# Mutating a minibinder against a *Tolypothrix bouteillei* toxin

The target is a toxin from *Tolypothrix bouteillei* VB521301, possibly a single domain of it. The site poses a mixed chemical problem: it consists mostly of loops, where hydrophobic side chains lie among acids, lysines and backbone groups. A binder has to cover the greasy parts while compensating any polar group that it takes out of water.

Target sequence: MSSNESETNNVEPPEVKLTAPNLSDSEKTEESTIDIDLSEKWLVVAKNRRVYREWEALTNRYPQNCYRCYQDLCTSPTTRKQGCVFPLKGKAYKGVWEYEVASGDRVYYIPNTEKLKVIIYYAGKHISPAPKP

Starting minibinder, 87 residues: DRELRRRLRRLDRIFARFARKVREKARARGESPDAERFLAGLKERVRRRTLAGRLRTAQQRVFYMVDRYWEYRREYARRHPGRSRLQ

Here is the predicted structure of the unmutated complex.
């Protein structure tokens, strides 16, 4: 079986769209403090179902941090944050970014500015060397 | 009833903040008539969803409005392919 352009009507992408992690929200008097950001949102996906499940496991462990991570990837995935969000160096990691979710956990992703799309290819424990895409 | 009126008042305030930002960008782009049509339609949609109990928090309202904004921007860009999104 080979993939070709004539089969696009029924082809589902292997990527899995992410949605905001669930948070309980008991705050009801903070409308004046909510930031309204009209920056164009990026589509955030997991590379495949396995990565999606690893992301979900991470959100269960760190729901607040992963909520922030998701929001940052949706709005500013190529904005450096010292020690937390930065591009990796080296030819094996061209286009790869790291997001520190927790001291021992990382998300690695590839932003595509032309398509306004972020592909997460790893979510989980911080490993060395960084996972390759 | 009384809680619903308070919720709608809070909606009006956050919608006004949202609309101000949209108008600023539209003025810079020379797109004010299109932005006003979008805002008028959005205001009704947000109000109806609030009355239906589907937008209960300010964060939900902001997310809804921003999502609708980018639907509108993408449709506008499709109709005007020669314009730069970044200005």
């Amino acid at each position: 079986m080979s993939s070709n352009e004539s089969e696009t009507n029924n082809v589902e992408p292997p990527e899995v769209k992410l949605t905001a992690p669930n948070l309980s929200d008991s705050e009801k008097t903070e409308e004046s403090t909510i930031d309204i950001d009209l920056s164009e949102k990026w589509l955030v996906v997991a590379k495949n179902r396995r990565v999606y499940r690893e992301w979900e496991a991470l959100t269960n462990r760190y729901p607040q941090n992963c909520y922030r991570c998701y929001q940052d990837l949706c709005t500013s995935p190529t904005t450096r944050k010292q020690g937390c969000v930065f591009p990796l160096k080296g030819k094996a990691y061209k286009g790869v970014w790291e997001y520190e979710v927790a001291s021992g956990d990382r998300v690695y992703y590839i932003p595509n500015t032309e398509k306004l799309k972020v592909i997460i290819y790893y979510a989980g424990k911080h490993i060395s060397p960084a996972p390759k895409p | 009833d009384r809680e619903l009126r308070r919720r709608l008042r809070r909606l009006d305030r956050i919608f006004a903040r949202f609309a101000r930002k949209v108008r600023e960008k539209a003025r810079a782009r020379g797109e004010s008539p299109d932005a006003e049509r979008f805002l008028a339609g959005l205001k009704e949609r947000v109000r109806r969803r609030t009355l239906a109990g589907r937008l209960r928090t300010a964060q939900q309202r902001v997310f809804y409005m921003v999502d609708r904004y980018w639907e509108y921007r993408r449709e506008y860009a499709r109709r005007h392919p020669g314009r730069s999104r970044l200005q």

All structures and binding changes here are computational predictions, not experimental observations. Each trial mutates the best design so far, called the reference, and is compared with it.

## Trial 1: L51R

Binder residue L51, in helix 2, has no steady contact with the target. The L51R variant is predicted to keep the affinity of the reference. Arginine finds no partner either, which probably explains the result, although binder I14 now touches target E31. The starting design remains the reference.

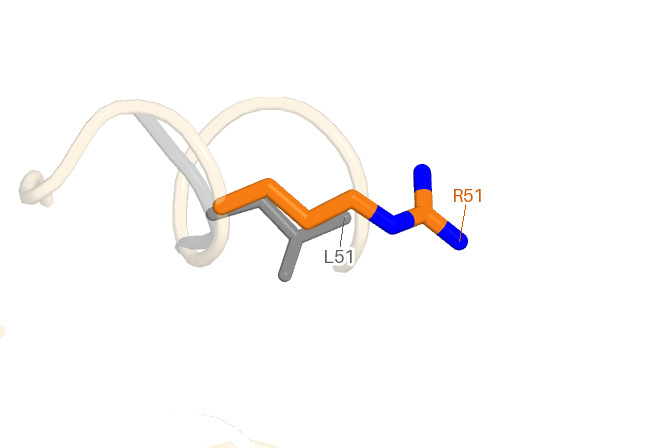
L51R, with the old binder overlaid on the new pose, the old side chain gray and the new one orange; target residues, blue in close-ups, are too distant to appear. Each close-up shows one of several predicted models, with close polar atoms joined by dashes; the text counts only contacts that most of the models share.

## Trial 2: R74D

In helix 3, binder R74 forms a salt bridge with target E40. With R74D, the design is expected to bind about as well as before, and the mutation is not kept. Aspartate makes no lasting contact. Binder Q59 and W70 each lose a hydrogen bond, while W70 gains packing against target K41. The salt bridge appears dispensable.

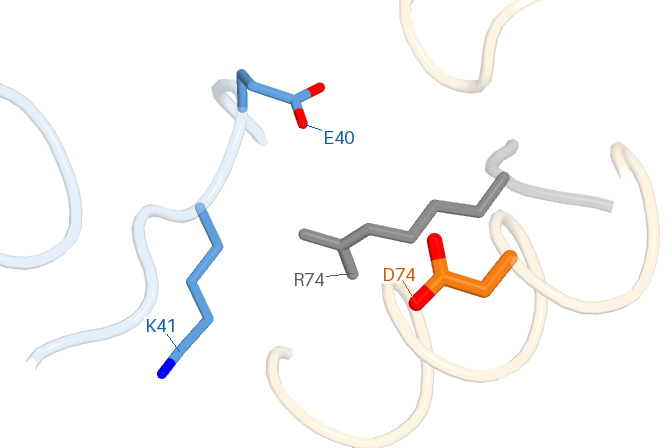
R74D, shown with target E40 and K41.

## Trial 3: R17Y and Q59N

Binder R17, in helix 1, hydrogen-bonds to the backbone of target E31 and I34 and rests against I36. Binder Q59, in helix 3, touches target I34 and hydrogen-bonds to Y67. The predicted effect of R17Y with Q59N on binding is unfavorable, so both are dropped. The variant cannot be placed reliably on the target, and neither mutation can be blamed alone.

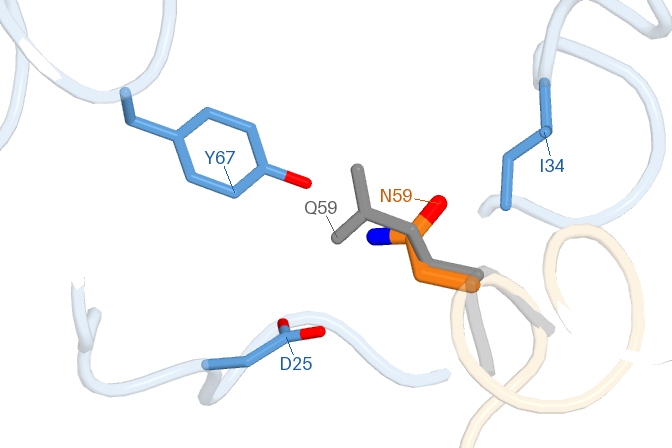
Q59N, with the variant overlaid on the earlier pose, beside target D25, I34 and Y67.

## Trial 4: Q59H

Binder Q59, which meets target I34 and Y67, now changes alone. The Q59H variant is predicted to match the reference in affinity and is not adopted. Histidine lies against target T29, I34 and Y67, so broader packing may offset the lost hydrogen bond. Elsewhere, binder I14 touches target E31, and binder R68 nears the like charge of target K17.

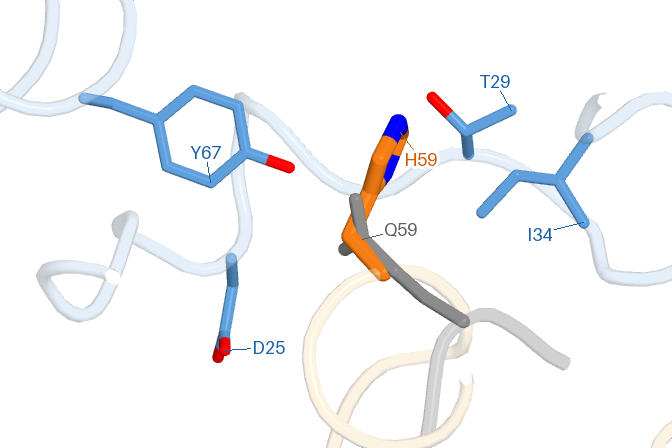
Q59H among target D25, T29, I34 and Y67.

## Trial 5: A58R

The binder's small A58, in helix 3, sits against target E31. With A58R, modelled binding ends up worse, and alanine stays. No dependable bound arrangement emerges. Arginine beside a glutamate looks attractive, but there may be too little room for it.

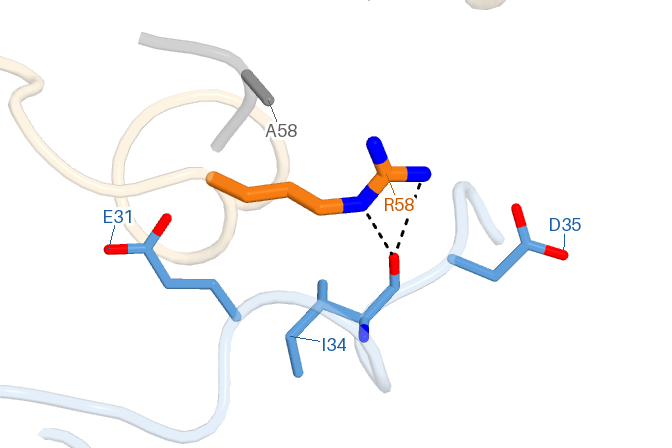
A58R near target E31, I34 and D35.

## Trial 6: W70N

Binder W70, in helix 3, covers target L38, S39 and E40 and hydrogen-bonds to the backbone of the first two. The computed effect of W70N on binding is favorable, and this variant becomes the reference. Asparagine simply rests against target K41, so the contacts do not readily explain the gain. A smaller polar group may suit this loop better than a bulky ring.

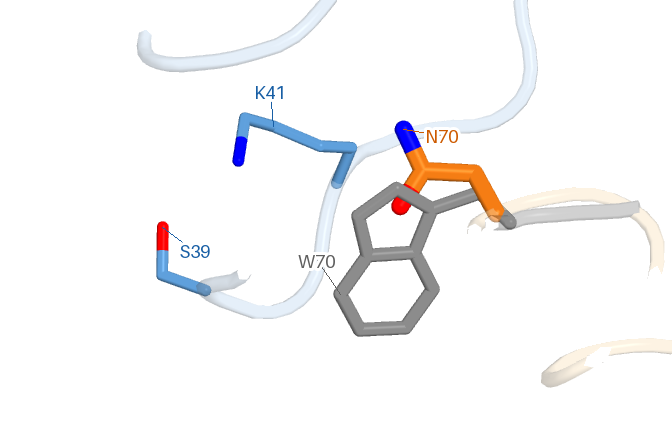
W70N beside target S39 and K41, with the old binder overlaid on the new pose.

## Trial 7: N70Q and E71D

Binder N70 touches target K41, while its helix 3 neighbor E71 has no steady partner. The variant carrying N70Q and E71D is predicted to gain a great deal of affinity, and both mutations enter the reference.

Q70 still touches target K41 and adds hydrogen bonds to the backbone of S39 and K41. D71 forms a salt bridge with target K17, although binder D67 loses its hydrogen bond to target Y70. Glutamine's extra methylene plausibly brings its amide within reach of the loop, and the shorter acid may sit better against the lysine. This trial cannot divide the credit between them.

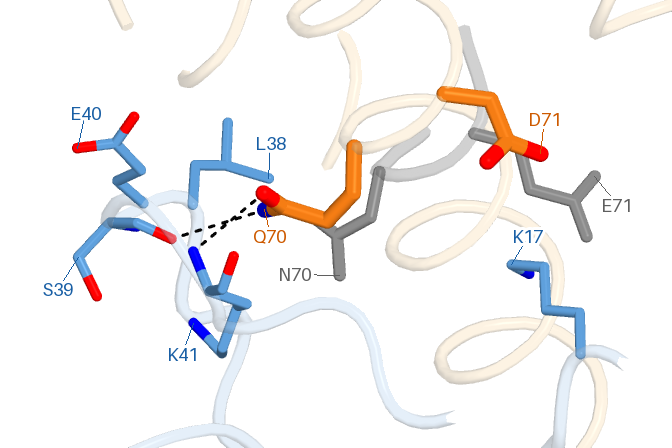
N70Q and E71D, with target K17 and L38 through K41.

## Trial 8: I14L

In helix 1, binder I14 leans on target E31. With I14L, predicted binding stays about the same, and the reference is unchanged. Leucine only grazes target E31 and I36, suggesting that the exact shape of this side chain matters little.

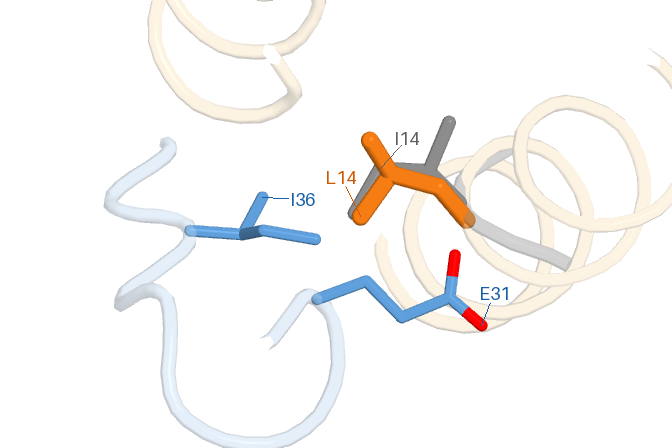
I14L beside target E31 and I36.

## Trial 9: Q87R

Q87, in the binder's terminal loop, just brushes target E40. The computed effect of Q87R on binding is neutral, so glutamine stays. Arginine packs against E40 and forms a salt bridge with it. At a chain end, the costs of shedding water and losing mobility may cancel that attraction.

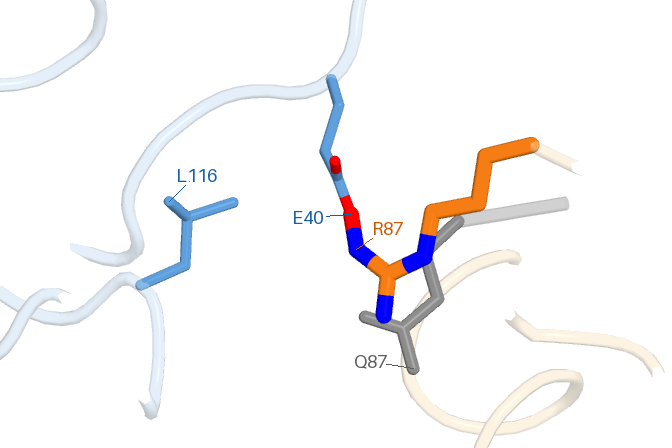
Q87R with target E40 and L116, the old binder overlaid on the new pose.

## Trial 10: R74S

In the current reference, binder R74 lies against target L43. The R74S variant is predicted to lose much of its affinity and is discarded. It has no reliable placement on the target. R74D was tolerated earlier, but before positions 70 and 71 changed, when the arginine paired with target E40. Its long side chain may have become important in this new setting.

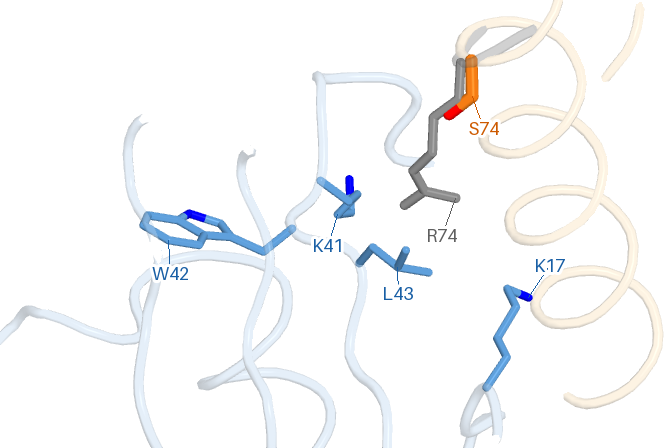
R74S, with the variant overlaid on the earlier pose, near target K17, K41, W42 and L43.

## Trial 11: D71W

Binder D71 holds the salt bridge to target K17. With D71W, the design is expected to bind far worse, so aspartate stays. Tryptophan contacts target K17 and L43, and binder R74 gains hydrogen bonds to the backbone of target K115 and L116. These additions apparently cannot replace the charge pair.

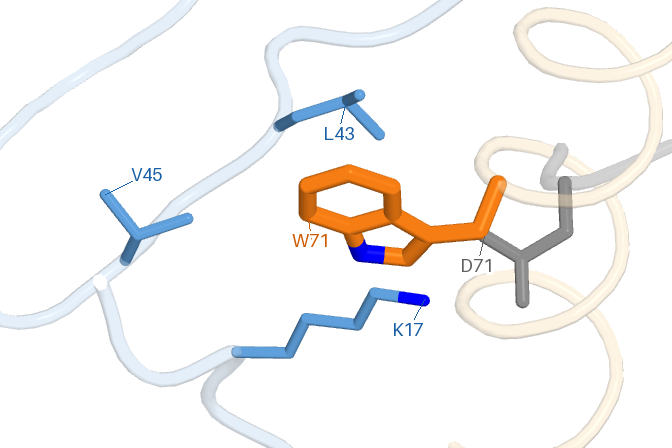
D71W with target K17, L43 and V45.

## Trial 12: K21W

Binder K21, in helix 1, lies across target I36 and L38. The predicted effect of K21W on binding is strongly unfavorable, and lysine is retained. The variant's bound position is uncertain. Lysine's flexible hydrocarbon stem may fit these hydrophobic residues in a way that a rigid indole cannot.

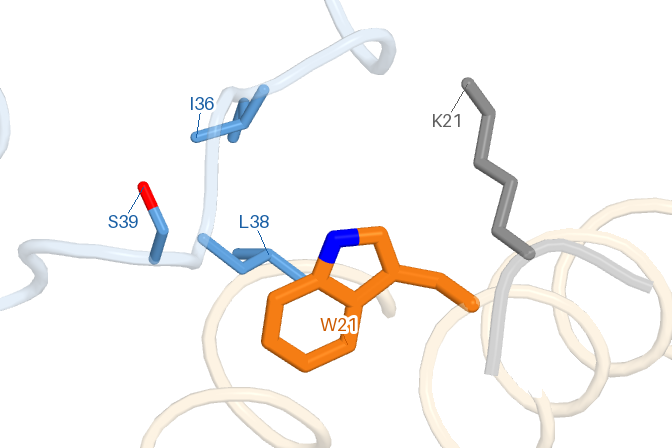
K21W beside target I36, L38 and S39.

## Trial 13: Q70P and R74V

Binder Q70 bonds to the backbone of target S39 and K41, and binder R74 touches target L43. The variant with Q70P and R74V is predicted to lose affinity sharply and is set aside. No trustworthy complex results. Proline could distort helix 3 and valine may be too short to reach L43, but their effects cannot be separated.

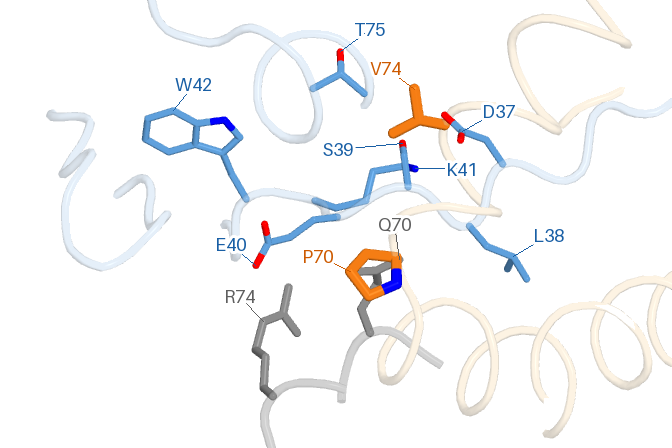
Q70P and R74V, with the variant overlaid on the earlier pose, near target D37 through W42 and T75.

## Trial 14: Q70F

Here binder Q70 alone changes, giving up the amide that bonds to target S39 and K41. With Q70F, modelled binding ends up far worse, and the reference stands. The ring spreads over target L38 through K41 without hydrogen bonding. Target L38 gains contact with binder V66 but loses binder F18. Wider coverage seems a poor substitute for satisfying the loop's backbone.

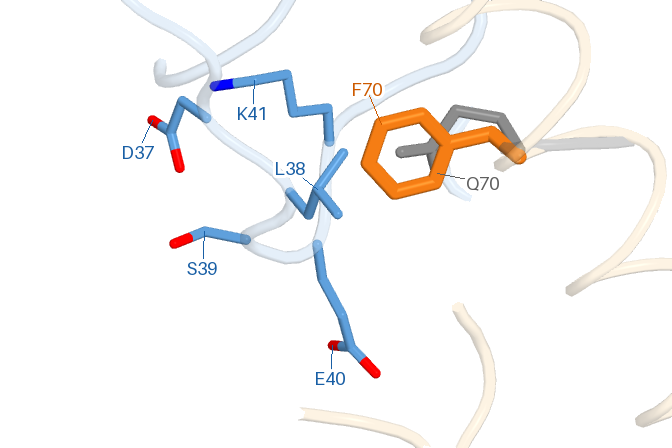
Q70F with target D37 through K41, the old binder overlaid on the new pose.

## Trial 15: R17N

Binder R17 bonds to the backbone of target E31 and I34 and touches S32 and I36. R17N has essentially no computed effect on binding and is not carried forward. Asparagine only skims I36. Binder K21 loses contact with target L38, while binder T57 meets target S26. The contacts do not explain why these losses cost so little.

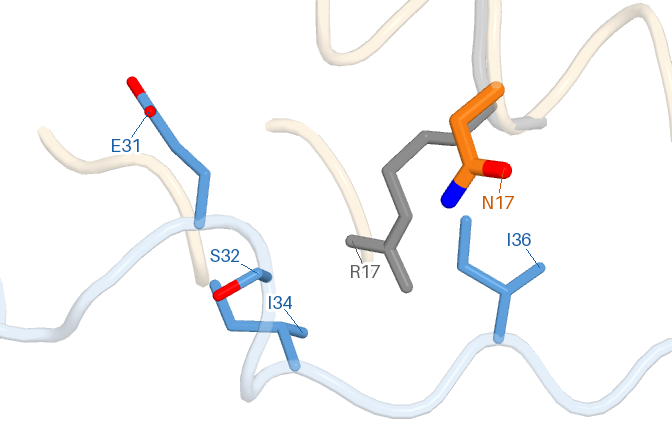
R17N with target E31, S32, I34 and I36.

## Trial 16: Q70W

This mutation restores the original tryptophan in place of binder Q70, the partner of target S39 and K41. The Q70W variant is predicted to bind much more weakly, so glutamine stays. Tryptophan covers target L38 through K41 and bonds to the backbone of S39, but not K41. Binder I14 gains contact with target I36, and binder Q59 bonds to target Y67. As with phenylalanine, a ring seems to fit this loop less well than an amide.

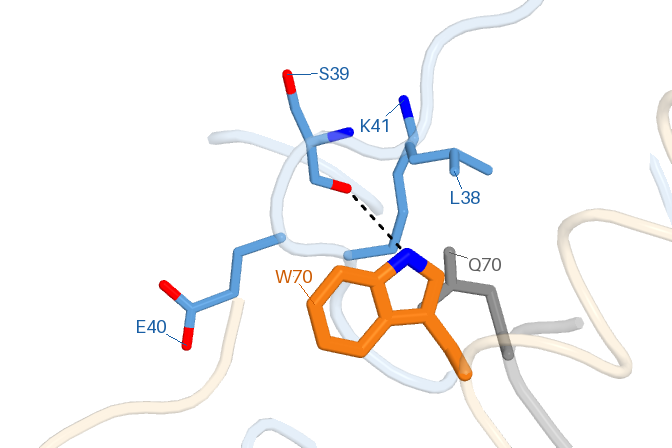
Q70W beside target L38, S39, E40 and K41.

## Trial 17: K25R and Q70I

Binder K25, in helix 1, rests on target L38, while binder Q70 engages the backbone of the same loop. With K25R and Q70I, expected binding is far worse, and neither is kept. The complex cannot be modelled with confidence. Losing the amide would fit the other results at position 70, but K25R may also contribute.

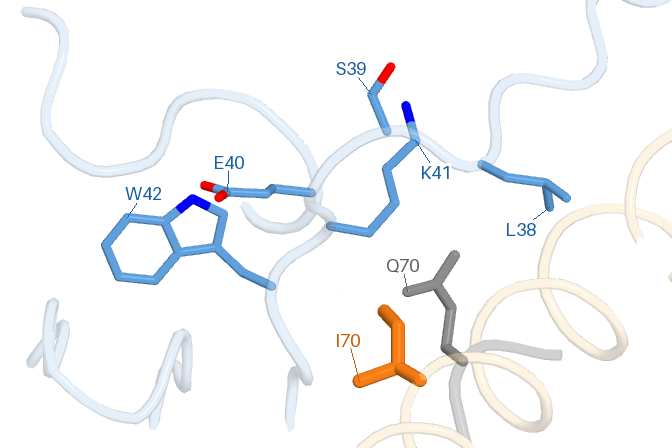
Q70I with target L38 through W42.

## Trial 18: F63D

Binder F63, in helix 3, sits against target A20 and Y67. The predicted effect of F63D on binding is strongly favorable, making this variant the reference.

Aspartate keeps both contacts and adds a hydrogen bond to target Y67. One helical turn away, binder D67 gains hydrogen bonds to target Y70 and the backbone of target A20. Tyrosine offers a hydroxyl as well as a ring, and a small acceptor probably exploits this while letting nearby polar groups meet.

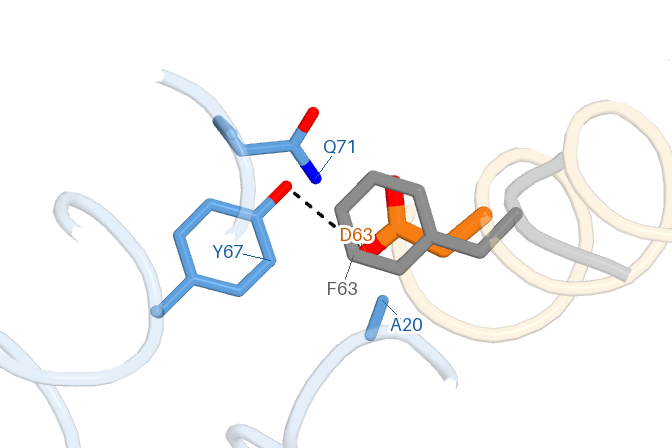
F63D with target A20, Y67 and Q71.

## Trial 19: I14L and L86F

Binder I14 now only grazes target E31 and I36, and L86, in the binder's terminal loop, has no steady contact. The variant with I14L and L86F is predicted to keep about the same affinity, so the reference stands. L14 skims target E31, and F86 meets target E40. Binder R85 gains a salt bridge to E40 as binder R13 loses one to E31, changes that may balance.

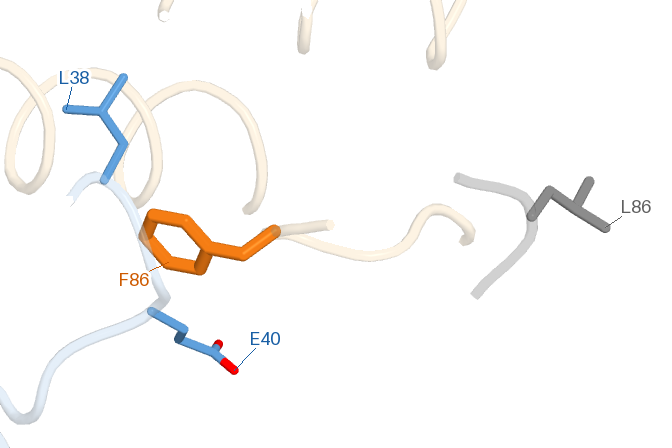
L86F with target L38 and E40, the old binder overlaid on the new pose.

## The resulting design: F63D, W70Q and E71D

The best design is the one from trial 18. It is predicted to bind far better than the start, and its interface is modelled with confidence.

Final sequence: DRELRRRLRRLDRIFARFARKVREKARARGESPDAERFLAGLKERVRRRTLAGRLRTAQQRVDYMVDRYQDYRREYARRHPGRSRLQ

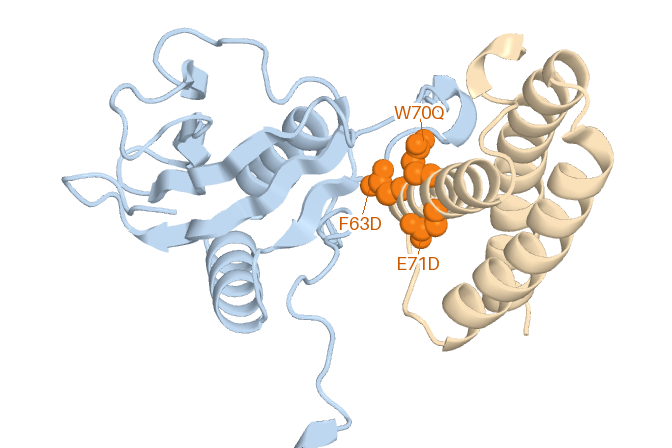
The final complex, with the target pale blue, the binder pale orange and the side chains changed by F63D, W70Q and E71D as orange spheres.

## What this target wants from a binder

The predictions favor a polar face on binder helix 3. Position 63 suits a small acceptor for target Y67, supported by binder D67 bonding to target A20 and Y70. Position 70 suits glutamine, whose amide reaches the backbone of target S39 and K41. Position 71 suits aspartate opposite target K17. With Q70 and D71 present, arginine at 74 is worth keeping against target L43.

Beside this face, binder F18, K21, V22, K25, V62 and Y69 cover the target's hydrophobic I34, I36 and L38, though of these only K21 is tested alone. The predictions favor keeping that flexible lysine, along with the small alanine at binder position 58.

They disfavor large aromatic rings at binder positions 21, 63, 70 and 71, even where a ring touches more of the target. Extra salt bridges from the binder's tail to target E40 bring no predicted gain in affinity.